Designing a minibinder against a bacterial gamma carbonic anhydrase family protein

The target is a bacterial gamma carbonic anhydrase family protein: MILDNGELSPKIDATARIAPNAVVSGDVTIGPRVSVGFGAVIVAESGPVKIGGNTVIMENTVLRGVRSSPLTIADNVLVGPRAYLSGCRIGPEVFLATGASVFNGAEISKRCEVRINGTVHIRTRLPAGSTVPIGWVAVGDPAKILPPDRHDEIWDVQKDLDFPGFVFGVGRPENGQSIMPEVMPRYAASLRRRHAADTGKGKRRNGPIKE

The binder starts as this 74-residue sequence: GPMTPYDRALIRVRDLRRELIALFAEFRAETDIEDEDEAWDAFLEDPEVEALYDEFDDLHFDLMQTMPNYMGGR

Predicted complex (target, then binder):
Amino acid sequence: MILDNGELSPKIDATARIAPNAVVSGDVTIGPRVSVGFGAVIVAESGPVKIGGNTVIMENTVLRGVRSSPLTIADNVLVGPRAYLSGCRIGPEVFLATGASVFNGAEISKRCEVRINGTVHIRTRLPAGSTVPIGWVAVGDPAKILPPDRHDEIWDVQKDLDFPGFVFGVGRPENGQSIMPEVMPRYAASLRRRHAADTGKGKRRNGPIKE
Amino acid sequence: GPMTPYDRALIRVRDLRRELIALFAEFRAETDIEDEDEAWDAFLEDPEVEALYDEFDDLHFDLMQTMPNYMGGR
Repeated sequence: MILDNGELSPKIDATARIAPNAVVSGDVTIGPRVSVGFGAVIVAESGPVKIGGNTVIMENTVLRGVRSSPLTIADNVLVGPRAYLSGCRIGPEVFLATGASVFNGAEISKRCEVRINGTVHIRTRLPAGSTVPIGWVAVGDPAKILPPDRHDEIWDVQKDLDFPGFVFGVGRPENGQSIMPEVMPRYAASLRRRHAADTGKGKRRNGPIKE
Repeated sequence: GPMTPYDRALIRVRDLRRELIALFAEFRAETDIEDEDEAWDAFLEDPEVEALYDEFDDLHFDLMQTMPNYMGGR
């Protein structure tokens, strides 16, 4: 299913093959000789998705473009089934295995492998020819590639990303407290407004911004 | 390390939030409107304020969509 997003339409090379039940929505560019598998979801919600030539997007993948971190995938890349790619840059000749995850602001240099269920975390820089082993986590710039049970080391790299503070203006929660009551009503309302805008009735207003 | 586009977005959304809070406080000090929601609606009628709010709201939504990819905690 090929969908516009407002006035932004997918641009798909005539040699590409898109499975009938795949979703391709918004400012998506798909290069020559690309195959997109069954149930794949490619959405340029607020920022573009660009896919180079000879690249294979396998079944039930999720590819998201975000304005703050567009998604780019170069030539000759394999994106394995159930892989999740959000707002990252994938260099040429990269192998992303089944269930691999690559998060916002990450950059995977040429000829890397992310093996089954491997994770490349937010803002990670993976140097050319690197391998993320099965179920391992790559974090940081330059990347540290760590077993998933190295919780403290992974956290030490990522803790300076104060997402609650930057995005919501809230401190880290104390025991028994959660940011979700502050976050979820706003996020859900934003989704409802954007659904209304898709039907041509949207107003882009929340209530007063709070500290 | 060098600032990524994602890093710049995090800083920008924080700065926009702070600016809008400060501008609204100034507006509240100058307006007779007591109800906060009514005052907010009037505040947004200024096209320059509305432009700042639209940039904030879009960027804030963008970043909220990345929340499932944030580690959360140790």

All structures here are computed rather than measured, and each effect on binding reflects how a structure prediction model judges the interface.

What happens if the binder takes R to L at position 17 and N to L at position 69? R17 hydrogen-bonds to the target backbone at G165, F166 and V167, while N69 rests against target Y84 and F103 and bonds to N104. The candidate comes out far behind in the prediction, and the model cannot place it reliably. Leucine side chains cannot hydrogen-bond, so either swap could be responsible.

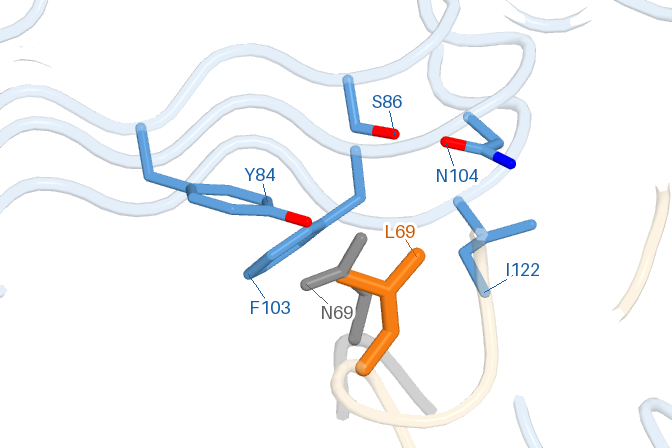
N to L at position 69, with the old side chain gray, the new one orange, and target residues including Y84, F103 and N104 blue. In every panel, a dashed line is a polar contact in that particular model; only those that persist from model to model count as bonds in the text.

How about M to L at position 67 with G to R at position 73? M67 sits among target F163, F168 and V183, and G73 grazes W155. Predicted binding is about the same, so the parent sequence stays. L67 keeps only F163, and R73 merely brushes the target, which suggests some tolerance at both positions.

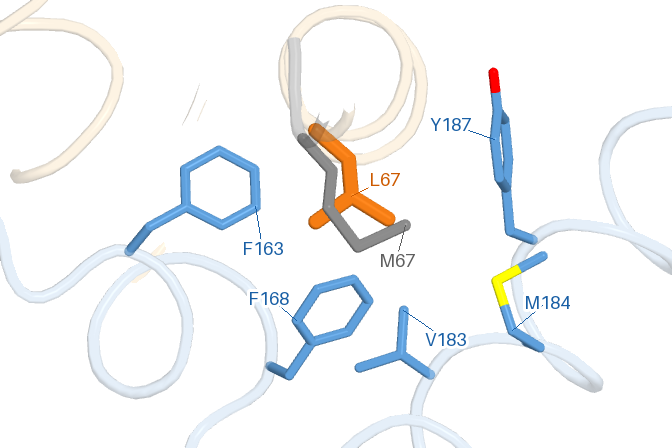
M to L at position 67, beside target F163, F168 and V183.

Does a larger side chain, I to Y at position 21, make a difference where the binder's first helix meets target I209 and E211? The candidate comes out roughly level in the prediction and is not kept. Tyrosine adds contact with target K210 and a hydrogen bond to E211, but losses elsewhere may offset these.

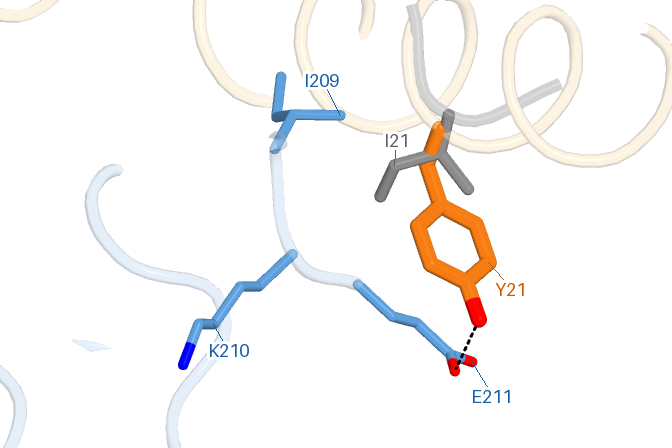
I to Y at position 21, with target I209, K210 and E211.

What follows from L to V at position 10 and Y to H at position 70? L10 leans on target F166, and Y70 on F163 and P164. The modelled interface deteriorates. V10 still reaches F166 and H70 meets target I122, F163 and F166, but binder R14 loses its contact with F166. This pair alone cannot show which swap is costly.

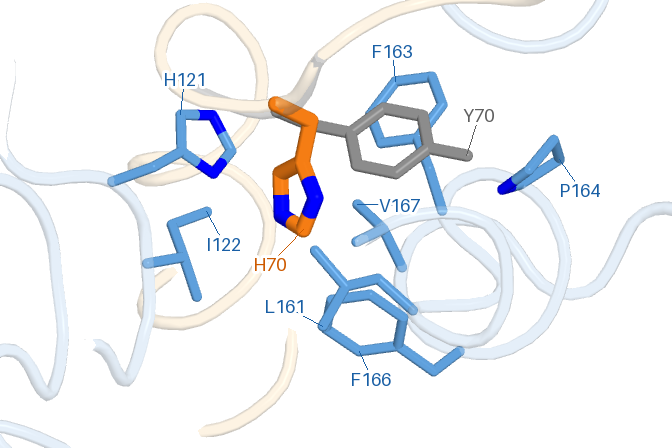
Y to H at position 70, among target I122, F163, P164 and F166.

Can N to H at position 69 suit the spot where asparagine touches target Y84 and F103 and bonds to N104? Expected binding hardly changes, and the parent sequence stands. Histidine preserves those contacts and adds a bond to Y84, so it seems a workable polar substitute.

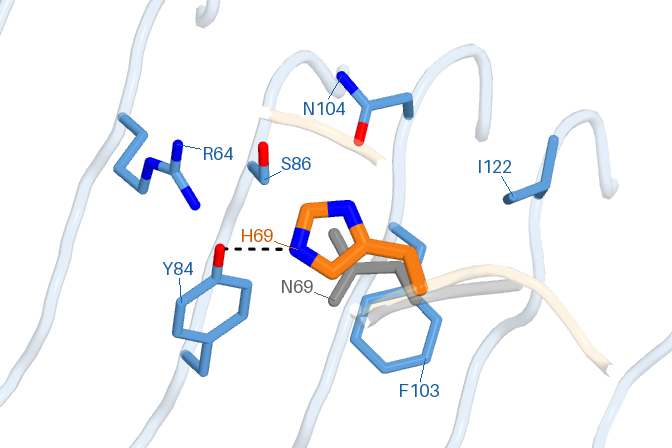
N to H at position 69, near target Y84, F103 and N104.

What does R to I at position 17 do alone, given that arginine bonds to the target backbone and touches I209? This candidate is predicted to bind more weakly. Isoleucine contacts only target V167. The likely cost is the loss of arginine's long reach and its ability to donate hydrogen bonds to several backbone carbonyls.

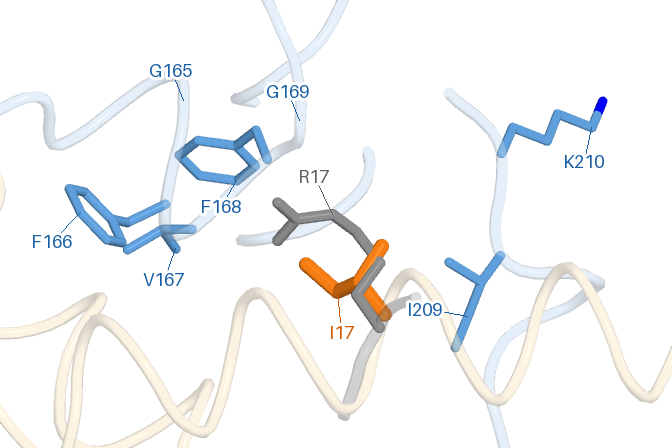
R to I at position 17, with target G165, F166, V167 and I209.

Would R to M at position 17, at that same stretch of backbone, fare differently alongside F to S at position 61? F61 lies against target Y187, S190, L191 and R194. By the model, the candidate is less likely to bind. M17 touches target F168, G169 and I209 without the backbone bonds, and little S61 scarcely reaches the target helix. Both losses plausibly matter.

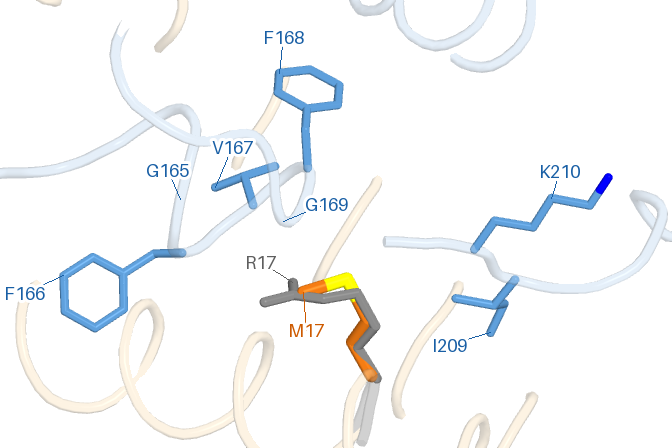
R to M at position 17, beside target F168, G169 and I209.

And what of Y to H at position 70 by itself, replacing the ring that rests on target F163 and P164? It comes out ahead in the prediction and becomes the parent sequence. H70 settles against target I122, L161 and F163, where the smaller ring may fit better, and binder L10 gains contact with L161. This points to valine at position 10 as the liability in the earlier pair.

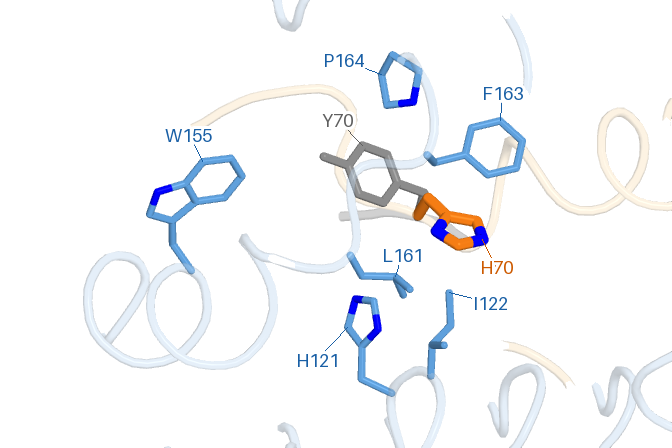
Y to H at position 70, with target I122, L161 and F163.

How does the binder respond to H to Q at position 60 and M to Y at position 71? H60 touches target V167 and bonds to its backbone, while M71 lies on target W155 and Q158 and bonds through its own backbone to R172. The modelled interface improves, and both swaps are carried forward. Q60 retains the V167 bond, and Y71 still meets W155 and Q158. An aromatic ring may suit the tryptophan, but the contacts show no clear cause, and neither swap is tested alone.

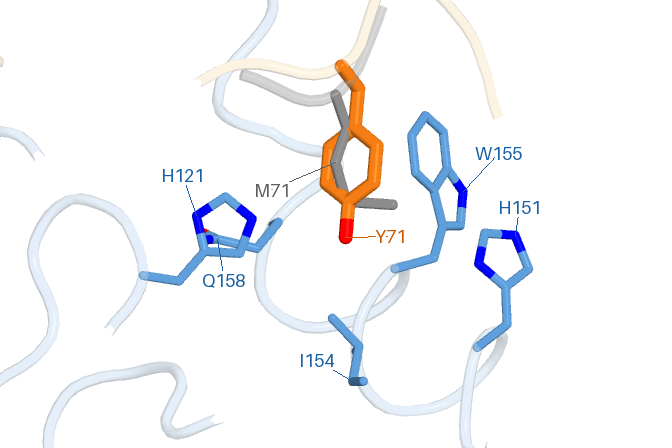
M to Y at position 71, near target H121, W155 and Q158.

What about Y to Q at position 53 with G to L at position 73? Y53 touches target I209 and bonds to the backbone of N206, whereas G73 only skims W155 and P173. The candidate is expected to be a much weaker binder. Q53 meets target R193 instead, and L73 finds no lasting partner. Losing the ring against the target's tail is a plausible, though unisolated, cause.

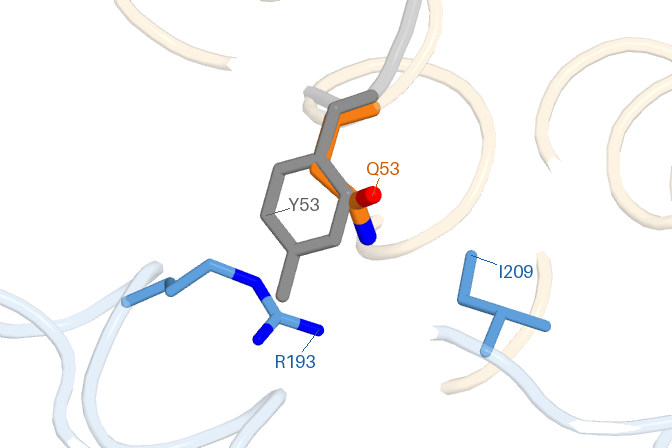
Y to Q at position 53, with the old binder overlaid on the new pose near target R193 and I209.

Do two conservative swaps, D to E at position 7 and E to Q at position 50, matter? D7 forms a salt bridge with target R123, and E50 has no consistent contact in this parent sequence. The candidate is predicted to bind more tightly, and both swaps are kept. E7 holds the bridge, Q50 remains unengaged, and binder T4, I11 and R17 gain contacts with target R123, F166 and G169, respectively. The longer acid may let the first helix settle, although removing a charge at position 50 could also contribute.

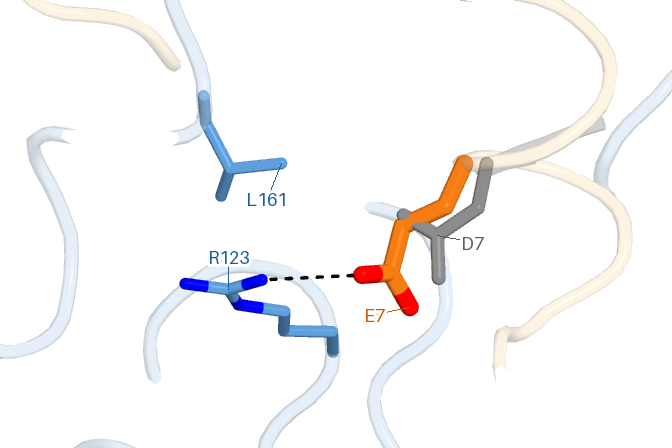
D to E at position 7, with target R123 and L161.

What comes of D to Q at position 57 and N to W at position 69? D57 forms salt bridges with target R193 and R194, and N69 still sits by Y84, F103 and N104. The modelled interface deteriorates sharply. Q57 makes only glancing contact, and W69 lies on a different target patch, P164, I179, M180 and V183. Lost charge pairing and excess bulk are both possible reasons.

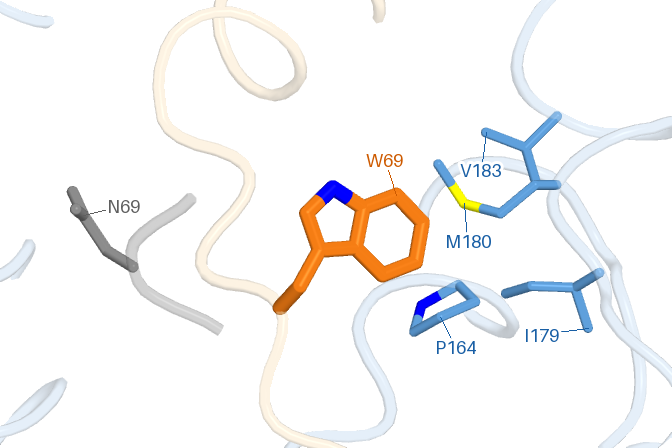
N to W at position 69, with the old binder overlaid on the new pose near target P164, I179, M180 and V183.

Is it different with D to L at position 37 and D to N at position 57? D37 just brushes target P208, while D57 pairs with the two target arginines. The model finds this candidate far less likely to bind and gives it no dependable placement. Asparagine keeps aspartate's size without its charge, again hinting that the acid at position 57 matters, though the other swap clouds the inference.

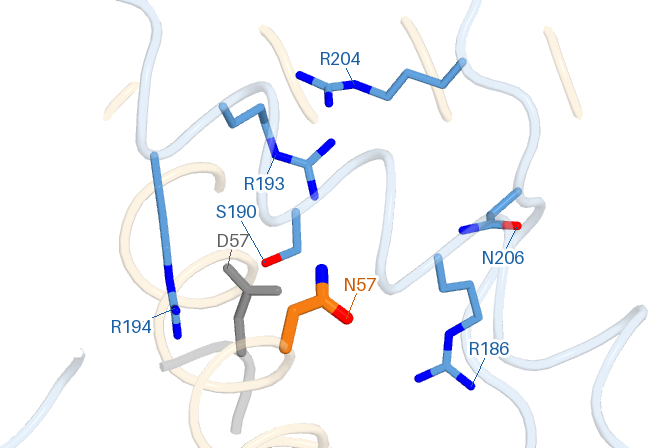
D to N at position 57, beside target R193, R194 and N206.

Where do Y to T at position 53 and D to E at position 62 lead? Y53 rests on target I209, and D62 bonds to target S46 and forms a salt bridge with R67. The candidate falls far behind in the prediction. The binder shifts, T53 loses steady contact, and E62 bonds to target S68 and the backbone of R67 instead. Either the missing ring or the longer acid could unsettle the fit.

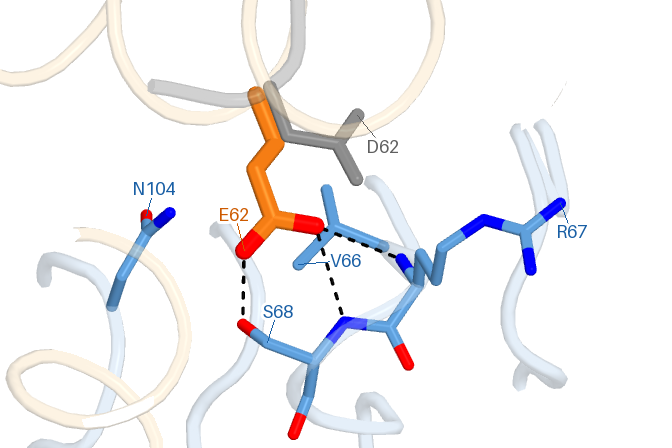
D to E at position 62, with the old binder overlaid on the new pose near target V66, R67, S68 and N104.

What if Y to H at position 6 accompanies D to Y at position 62? Y6 contacts target S69, N104 and I122, and D62 holds S46 and R67. Predicted binding is much weaker. H6 touches target F163 instead, Y62 cannot form the R67 salt bridge, and binder E7 leaves target R123 and sits near the like-charged D160. Disrupted charge pairing probably contributes, whichever swap causes it.

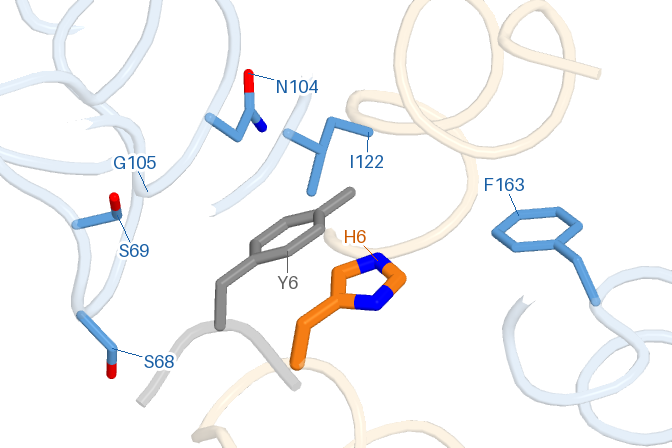
Y to H at position 6, among target S69, N104, I122 and F163.

Does Q to I at position 65 suit a site where glutamine hydrogen-bonds to target E45? The candidate is expected to be a weaker binder. Isoleucine lies against target R64 and V66, but that packing apparently does not repay the lost bond in these charged surroundings.

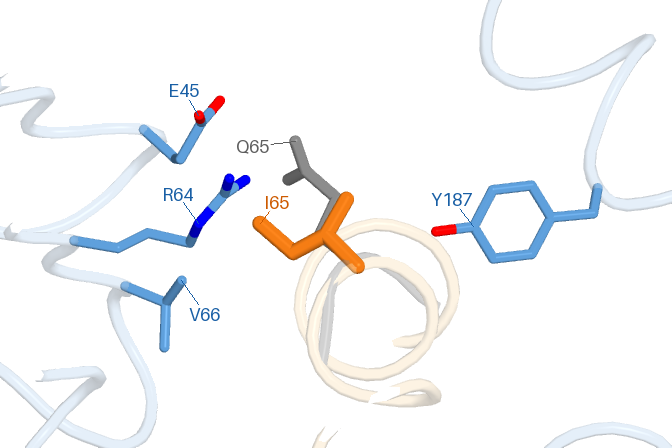
Q to I at position 65, with target E45, R64, V66 and Y187.

The best design carries D to E at position 7, E to Q at position 50, H to Q at position 60, Y to H at position 70 and M to Y at position 71. It comes out far ahead of the start in the prediction, with a confidently modelled interface.

Its sequence is: GPMTPYERALIRVRDLRRELIALFAEFRAETDIEDEDEAWDAFLEDPEVQALYDEFDDLQFDLMQTMPNHYGGR

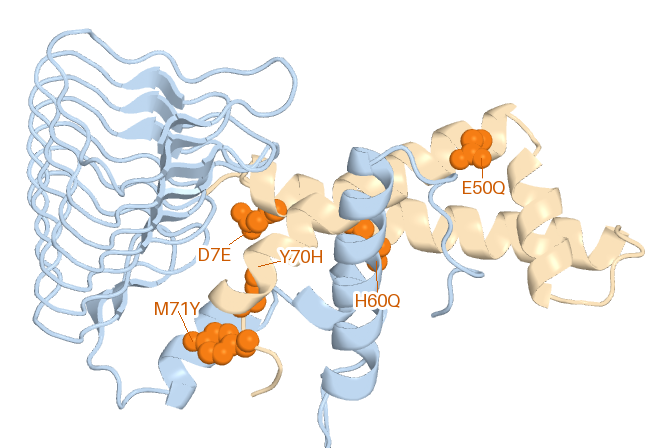
The whole final complex, with the target pale blue, the binder pale orange and the side chains that differ from the start as orange spheres.

The predictions favor a binder that keeps its polar anchors: arginine at position 17 for the target backbone around G165 and F166, glutamine at 65 for target E45, and asparagine or histidine at 69 for target N104. They also favor acids facing the target's arginines, with glutamate at position 7 for R123, aspartate at 57 for R193 and R194, and aspartate at 62 for R67.

For packing, the favored binder has Y6 on target I122, L10 on F166, Y53 on I209, F61 on the helix around L191, H70 on I122 and F163, and Y71 on W155. Single swaps support the choices at positions 17, 65 and 70 most directly, while most others rest on pairs. The predictions argue against trading hydrogen-bonding side chains at 17 or 65 for hydrophobic ones and, more tentatively, against neutralizing 57, enlarging 62, putting leucine or tryptophan at 69, or shrinking 6, 10, 53 or 61.